Shaping a minibinder against a legume lipid-transfer protein

The target was a non-specific lipid-transfer protein from Phaseoleae: MATMGTRVSLLCIVWVVLGATSTPRAEAVVTCGQVVSNLTPCISYVMYGGTNVPDQCCNGIKNLYGLAQTTPDRQAVCNCIKNAVSGSGINYNPRNLNLAASLPKQCHVNIPYQISPSTDCNSVQ

The starting design was a 93-residue helical minibinder: SKYEKKAEEVEKLLEEGKYDEADELAEKLIKIADAKEDLLKLSGYYLYALFKLGPKYTKKYKKEIKDFLENGFNAKAFLKFIKLIKKMRKEAQ

Predicted structure:
């Protein structure tokens, strides 16, 4: 039945089987609790506004950037941020979403993806 | 640290939906916390749990959440915040 594309399918099958039963090296060590803990000083600014980005917000972003050292960590952070954005309702207000998206630049941190509800976190390197 | 491991247990309990156990442990940790950084970690776990309830509750309780975010890194304010989250959970059921 699934013998078509055996050369490519075998590689995909091996990945699927190993991924489904044993993928310990692909797991992130950063949790969404850690993500939100580091970003908590940013949340008031993003959700309710303010004149300046709090120093603690930038420090949290920099700390999280340093903690996310592997591709799985960076993908996990991306997913946690997407979930937090949608759950907080930040994405319902374009101004709040724009404030959130501007934080990496304002804090001088190079984040390799857009903070958006449509970001494909699986493509994050 | 012993505190940090117990705080991670609160996160696990919240993720497993064991809210009474999570809240009880968190309340104990809040009362013994010595630094704002200890409370910041727990606050992140509870804020994420709040966001998982959905944006309806962040909108409904905007003022109370704002007050917590701006003034809440002390035991009294955080215990008040946990009471609010318990209320939100009841409303979500």
């Amino acid at each position: 039945m699934a013998t078509m594309g055996t050369r490519v399918s075998l590689l995909c099958i091996v990945w699927v089987v190993l991924g489904a039963t044993s993928t310990p090296r692909a797991e992130a060590v950063v949790t969404c609790g850690q993500v939100v803990s580091n970003l908590t000083p940013c949340i008031s600014y993003v959700m309710y506004g303010g004149t300046n980005v709090p120093d603690q917000c930038c420090n949290g972003i920099k700390n999280l950037y340093g903690l996310a050292q592997t591709t799985p960590d960076r993908q996990a952070v991306c997913n946690c941020i997407k979930n937090a954005v949608s759950g907080s309702g930040i994405n319902y207000n374009p101004r709040n979403l724009n404030l959130a998206a501007s934080l990496p630049k304002q804090c001088h941190v190079n984040i390799p993806y857009q903070i958006s509800p449509s970001t494909d976190c699986n493509s994050v390197q | 640290s012993k505190y940090e491991k117990k705080a991670e247990e609160v996160e696990k309990l919240l993720e497993e939906g064991k809210y009474d156990e999570a809240d009880e442990l968190a309340e104990k940790l809040i009362k013994i916390a010595d630094a704002k950084e200890d409370l910041l970690k727990l606050s992140g776990y509870y804020l994420y749990a709040l966001f998982k309830l959905g944006p309806k509750y962040t909108k409904k309780y905007k003022k109370e959440i704002k007050d917590f975010l701006e003034n809440g890194f002390n035991a009294k304010a955080f215990l008040k915040f946990i009471k609010l989250i318990k209320k939100m959970r009841k409303e979500a059921q």

The site was a mostly helical face of the target, spanning T31 to Y48 and N83 to Y92. The binder's helix 3 laid L40, Y45, L47, Y48 and F51 across it, with E11 and residues of helices 4 and 5 around the edges. All structures and binding effects here were computed, and none was measured. Each variant was built on the best design so far, the template.

The mutations K6->E + G72->P were predicted to match the template. Neither position held a steady contact with the target before or after, although binder T58 lost its hydrogen bond to the backbone of target S88. The starting design remained the template.

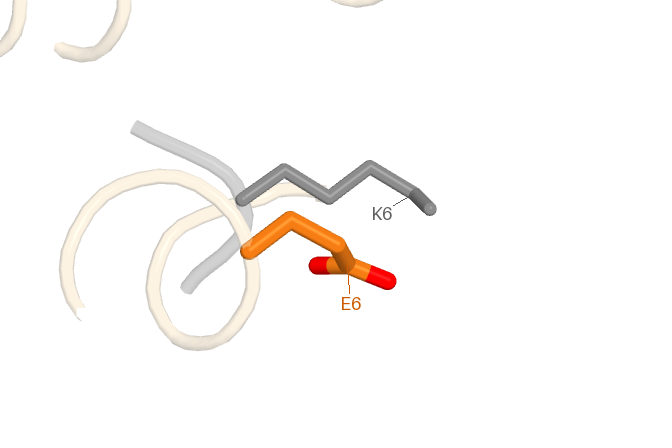
K6->E, with the old side chain gray and the new one orange; target residues, blue in these close-ups, are too distant to appear here. Here and below, any dashes link polar atoms that lie close in one sampled model; the text counts only contacts that most of the models share.

Next to the template, L47->F + P55->L + I65->S was predicted to bind far worse, and no reliable pose emerged. Binder L47 had rested on target V36 and T40, and P55 on target G87 and Y92. Larger side chains may have crowded these spots, while serine at 65 may have weakened the binder's own packing.

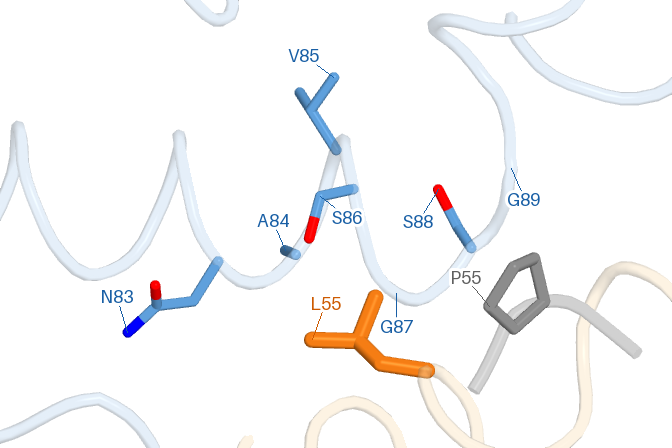
P55->L, overlaid on the template's pose, beside target N83 through G89.

When E11->M + F51->H + K66->H was introduced, the modelled complex was much weaker, and the pose shifted. Methionine lost the hydrogen bonds from E11 to target T31 and the G33 backbone. Binder F51 had filled a patch of target I43, A84, G87 and S88, of which the more polar histidine kept only S88. H66 merely grazed target Y48, where lysine had nestled. Several anchors thus slipped together.

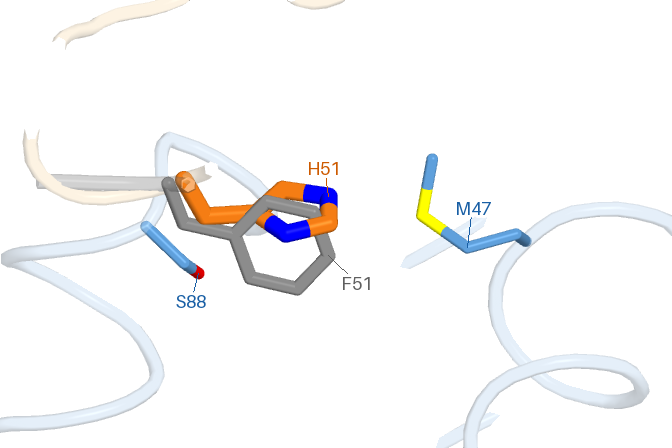
F51->H with target M47 and S88, the old binder overlaid on the new pose.

Following I65->V + A77->M, the complex showed improved predicted binding. Valine only brushed target Y48, as isoleucine had, and position 77 still had no steady target contact. Elsewhere, binder L69 settled against target Y48, while L40 left target T40 and T58 lost its hydrogen bond. The contacts gave no clear explanation, though repacking within the binder was plausible. This became the template.

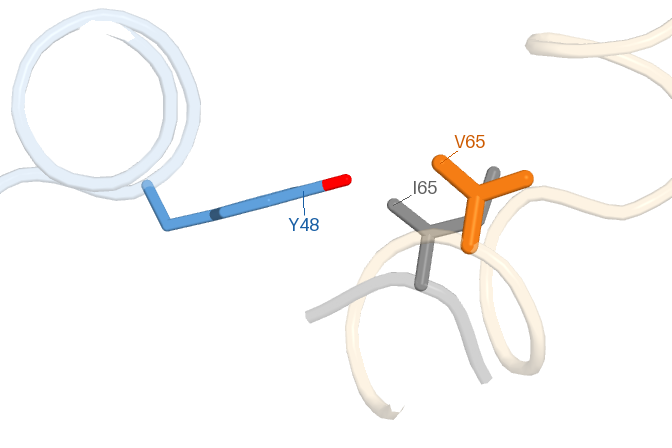
I65->V beside target Y48.

Swapped into the template, E11->Y + Y48->A + L69->W severely impaired predicted binding. Tyrosine at 11 lay against target G33 but lost the glutamate's hydrogen bonds. The binder's Y48 had covered target C32, V36 and N83 and hydrogen-bonded to N83, whereas alanine reached only V36. Tryptophan at 69, for all its size, kept target I43 and lost target Y48.

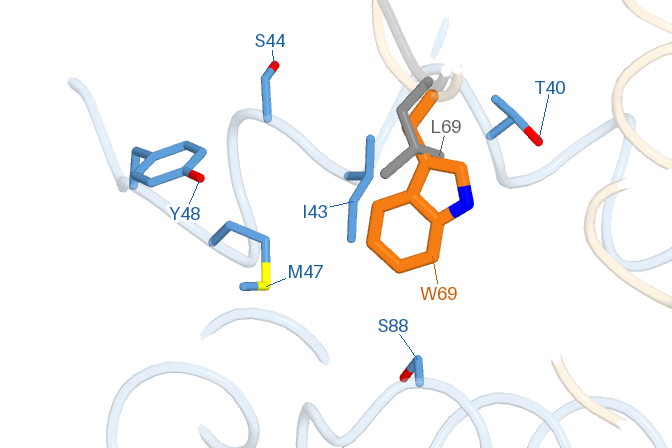
L69->W among target T40, I43, S44, M47, Y48 and S88.

Grafting E11->Q + K66->S + L69->R onto the template greatly loosened its predicted grip, leaving no dependable pose. Glutamine removed the charge from the residue bonded to target T31, and serine was probably too short to lie along target Y48. Arginine put a charge where leucine had met target I43 and Y48. Any of these could have contributed.

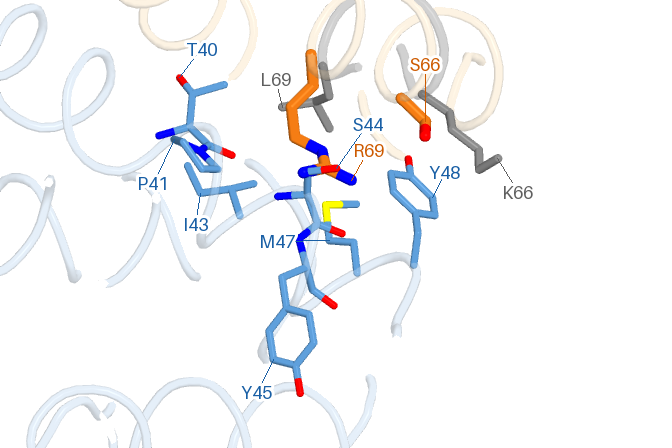
L69->R + K66->S, overlaid on the template's pose, near target I43, S44, M47 and Y48.

The mutations Y45->F + K62->E + E70->R were predicted to perform about as well as the template. Phenylalanine covered target G33 as tyrosine had, suggesting that the hydroxyl was dispensable. Glutamate at 62 still leaned on target Y48 despite the reversed charge. Position 70 lost only glancing contacts, and binder L69 came off target I43. The template was retained.

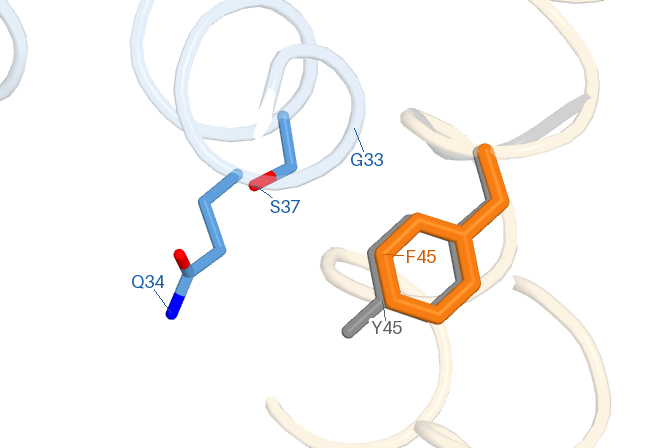
Y45->F near target G33, Q34 and S37.

Next to the template, E11->K + L69->I bound far worse in the prediction and could not be placed reliably. Lysine cannot accept hydrogen bonds through its side chain as glutamate can, so it probably suited target T31 and G33 poorly. Isoleucine stayed hydrophobic, but branches nearer the backbone than leucine and may have fitted target I43 and Y48 less well.

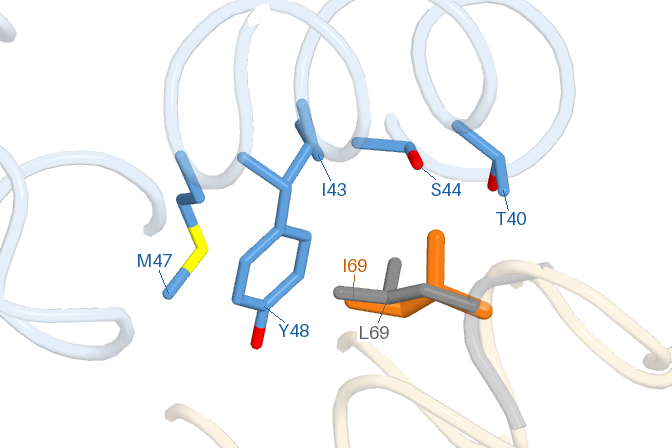
L69->I, overlaid on the template's pose, near target I43, S44, M47 and Y48.

With P55->V + V65->I + K66->L introduced, the modelled complex was much weaker. Valine at 55 kept target Y92 but traded G87 for G89, and the restored I65 made no steady target contact. Leucine at 66 met both target M47 and Y48, and binder L40 regained target T40, yet L69 lost target Y48. The added hydrophobic contacts were evidently not enough, and losing the rigid proline may have mattered.

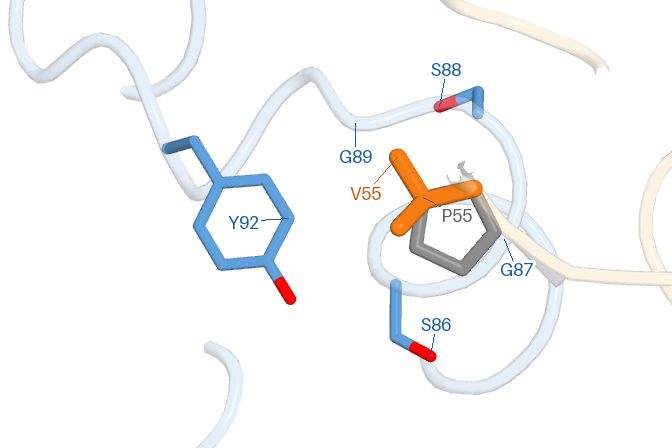
P55->V beside target S86, G87, S88, G89 and Y92.

Following L40->Q + K62->P + G72->P, predicted binding improved. Glutamine skimmed target S37 and N38, where leucine had skimmed S37, and proline at 62 kept only a light touch on target Y48. Proline at 72 now sat against target T40, and binder K59 reached target Y92. The prolines may have stiffened the binder usefully, but G72->P had earlier come with neither contact nor gain, so any benefit probably depended on context. All three mutations were carried forward.

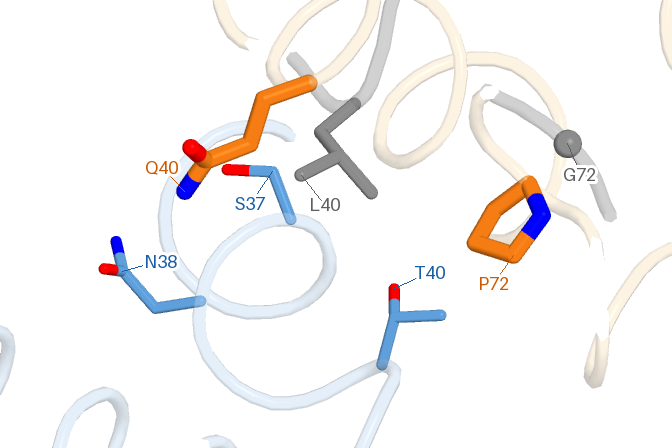
L40->Q + G72->P near target S37, N38 and T40.

Swapped into the new template, V65->F + L69->G + E70->L sharply impaired predicted binding. Phenylalanine reached target M47, and leucine at 70 lay on target S44 and Y48. Glycine, however, gave up the firm contact of L69 with target I43 and Y48, and binder F51 also lost target I43. New contacts nearby apparently could not offset uncovering that isoleucine, and glycine may also have loosened the helix.

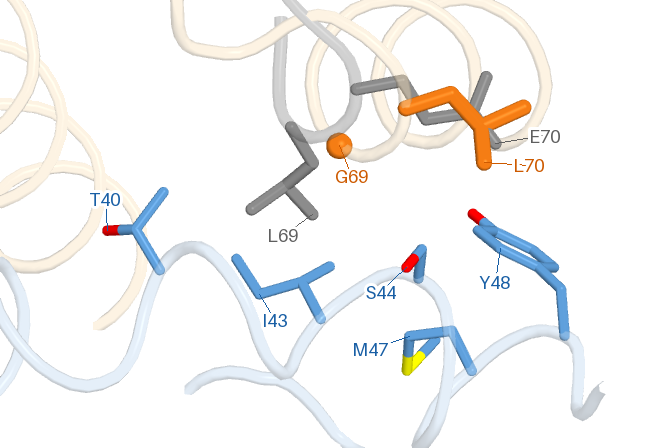
L69->G + E70->L near target T40, I43, S44, M47 and Y48.

Grafting Q40->L + D67->E + I82->K onto the template improved its predicted grip. The returning leucine now fitted against target S37, T40 and P41, a surface whose methyl group and proline ring suit a nonpolar partner. Positions 67 and 82 had no steady target contact. Binder L69 added target S44, F73 reached target Q56, and K59 moved from target Y92 to G89, while binder Y48 lost its hydrogen bond to target N83. Leucine was the most visible candidate for the gain, though it was not tested alone. This became the template.

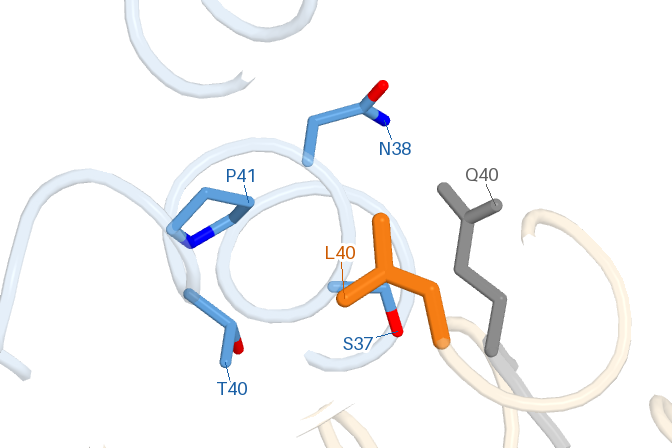
Q40->L beside target S37, N38, T40 and P41.

The mutations L40->E + E70->R + F73->Y were predicted to fall far short of the template, with no trustworthy pose. Glutamate brought a charge to leucine's place on target T40 and P41, and tyrosine added a hydroxyl to the ring that had met target Q56. Since E70->R had been tolerated in an earlier variant, the other two mutations were the likelier causes.

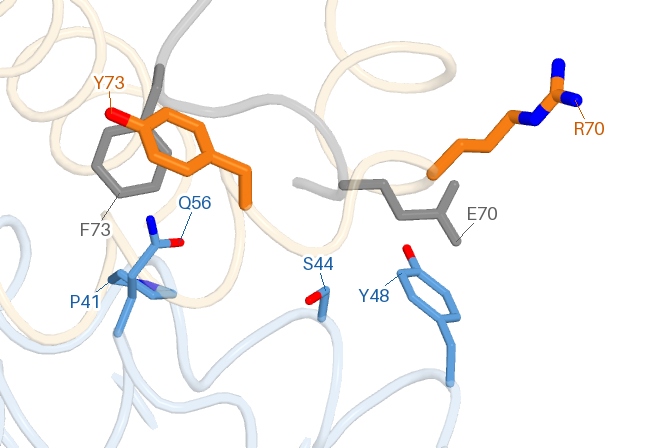
F73->Y + E70->R, overlaid on the template's pose, with target P41, S44, Y48 and Q56.

Next to the template, G44->H + E70->Y + F73->Y was predicted to bind far worse, and its placement was uncertain. Binder G44 had lightly touched target G33, V36, S37 and T40, so there was probably little room for a histidine ring. The tyrosines added bulk near target S44 and Y48 and a hydroxyl near target Q56, and their share could not be separated.

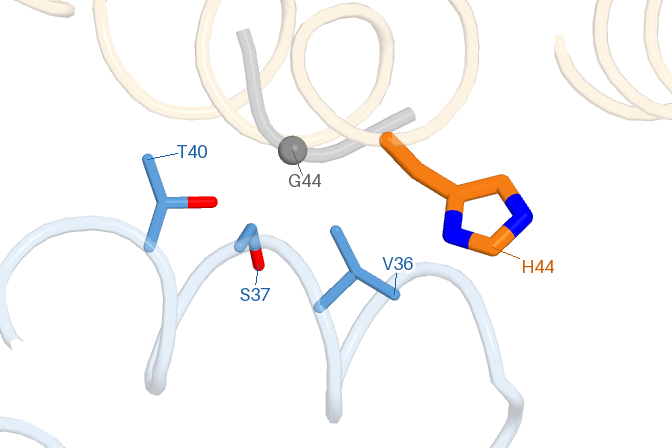
G44->H facing target V36, S37 and T40.

When K36->R + G54->L was introduced, the modelled complex was much weaker and had no convincing pose. Binder K36 had only grazed target Q56, and arginine preserved its charge. G54 lay in a loop just beside target G87. Leucine there seemed the likelier problem, since it could crowd the target or resist a turn that glycine makes easily.

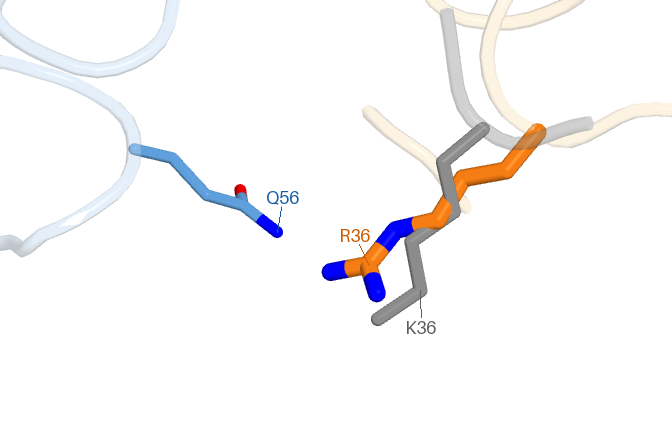
K36->R near target Q56.

Following P55->V + K59->Y + F73->I, predicted binding was badly impaired, and no pose could be trusted. The original binder residues had met target G87 and Y92, G89, and Q56, respectively. Branched side chains replaced the proline and phenylalanine rings, and a bulky ring replaced a flexible lysine, so altered shape was a plausible cause.

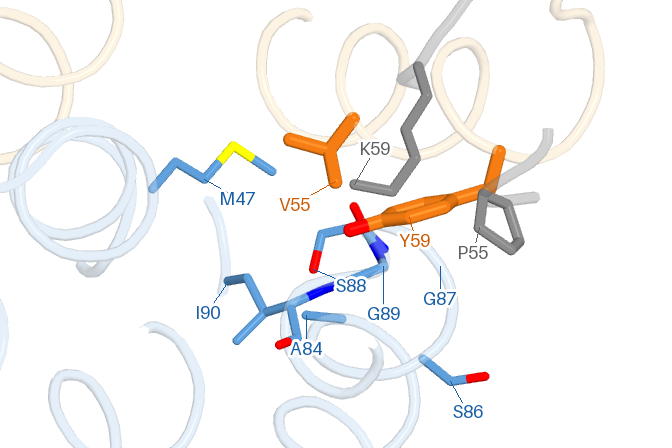
P55->V + K59->Y, overlaid on the template's pose, near target S86 through I90.

Swapped into the template, G44->V + F51->M greatly impaired predicted binding, again without a reliable pose. Valine added bulk where helix 3 passed close to target V36, S37 and T40. Methionine remained hydrophobic but lacked the flat ring that had spanned target I43, A84, G87 and S88. Crowding, poorer coverage or both may have been responsible.

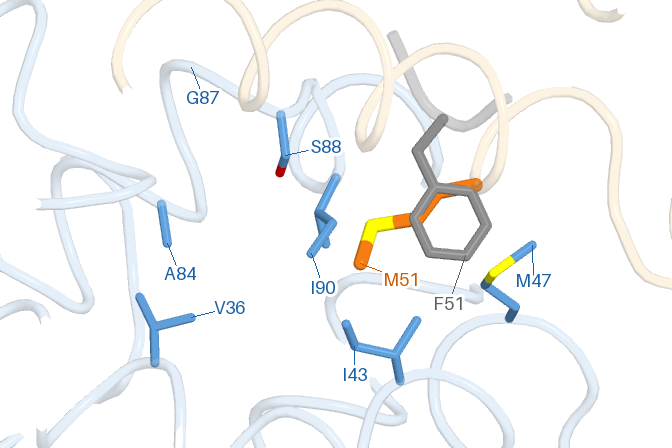
F51->M among target V36, I43, M47, A84, G87, S88 and I90.

The best design overall was the template that emerged from Q40->L + D67->E + I82->K: SKYEKKAEEVEKLLEEGKYDEADELAEKLIKIADAKEDLLKLSGYYLYALFKLGPKYTKKYPKEVKEFLENPFNAKMFLKFKKLIKKMRKEAQ

It differed from the start by K62->P + I65->V + D67->E + G72->P + A77->M + I82->K, with leucine back at position 40. Its predicted binding was far better and its interface was modelled with confidence, including hydrogen bonds from the binder's K41 backbone to target S37 and from binder T58 to the backbone of target G87.

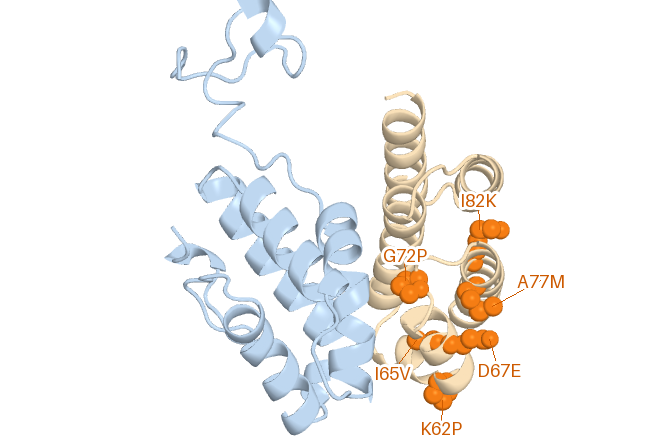
The final complex, with the target pale blue, the binder pale orange and side chains that differ from the start as orange spheres.

Because mutations always came in groups, the preferences at single positions remained inferences. The predictions favored a hydrophobic center on the binder: L47 on target V36 and T40, Y48 on target C32 and V36, the F51 ring on target I43, A84, G87 and S88, and L69 on target I43, S44 and Y48. Around it, they favored glutamate at 11 to hydrogen-bond with target T31 and G33, proline at 55 against target G87 and Y92, and lysine at 66 along target Y48. In the later designs, L40 and P72 on target T40 and F73 on target Q56 extended the interface.

There was latitude at binder position 45, where either tyrosine or phenylalanine served, and at 62, which accepted glutamate or proline. The predictions argued against adding side chains to binder G44 or G54, putting a charge at 40 or 69, and replacing E11, F51, P55 or L69, even with similar residues. They favored keeping those anchors intact and refining the binder around them.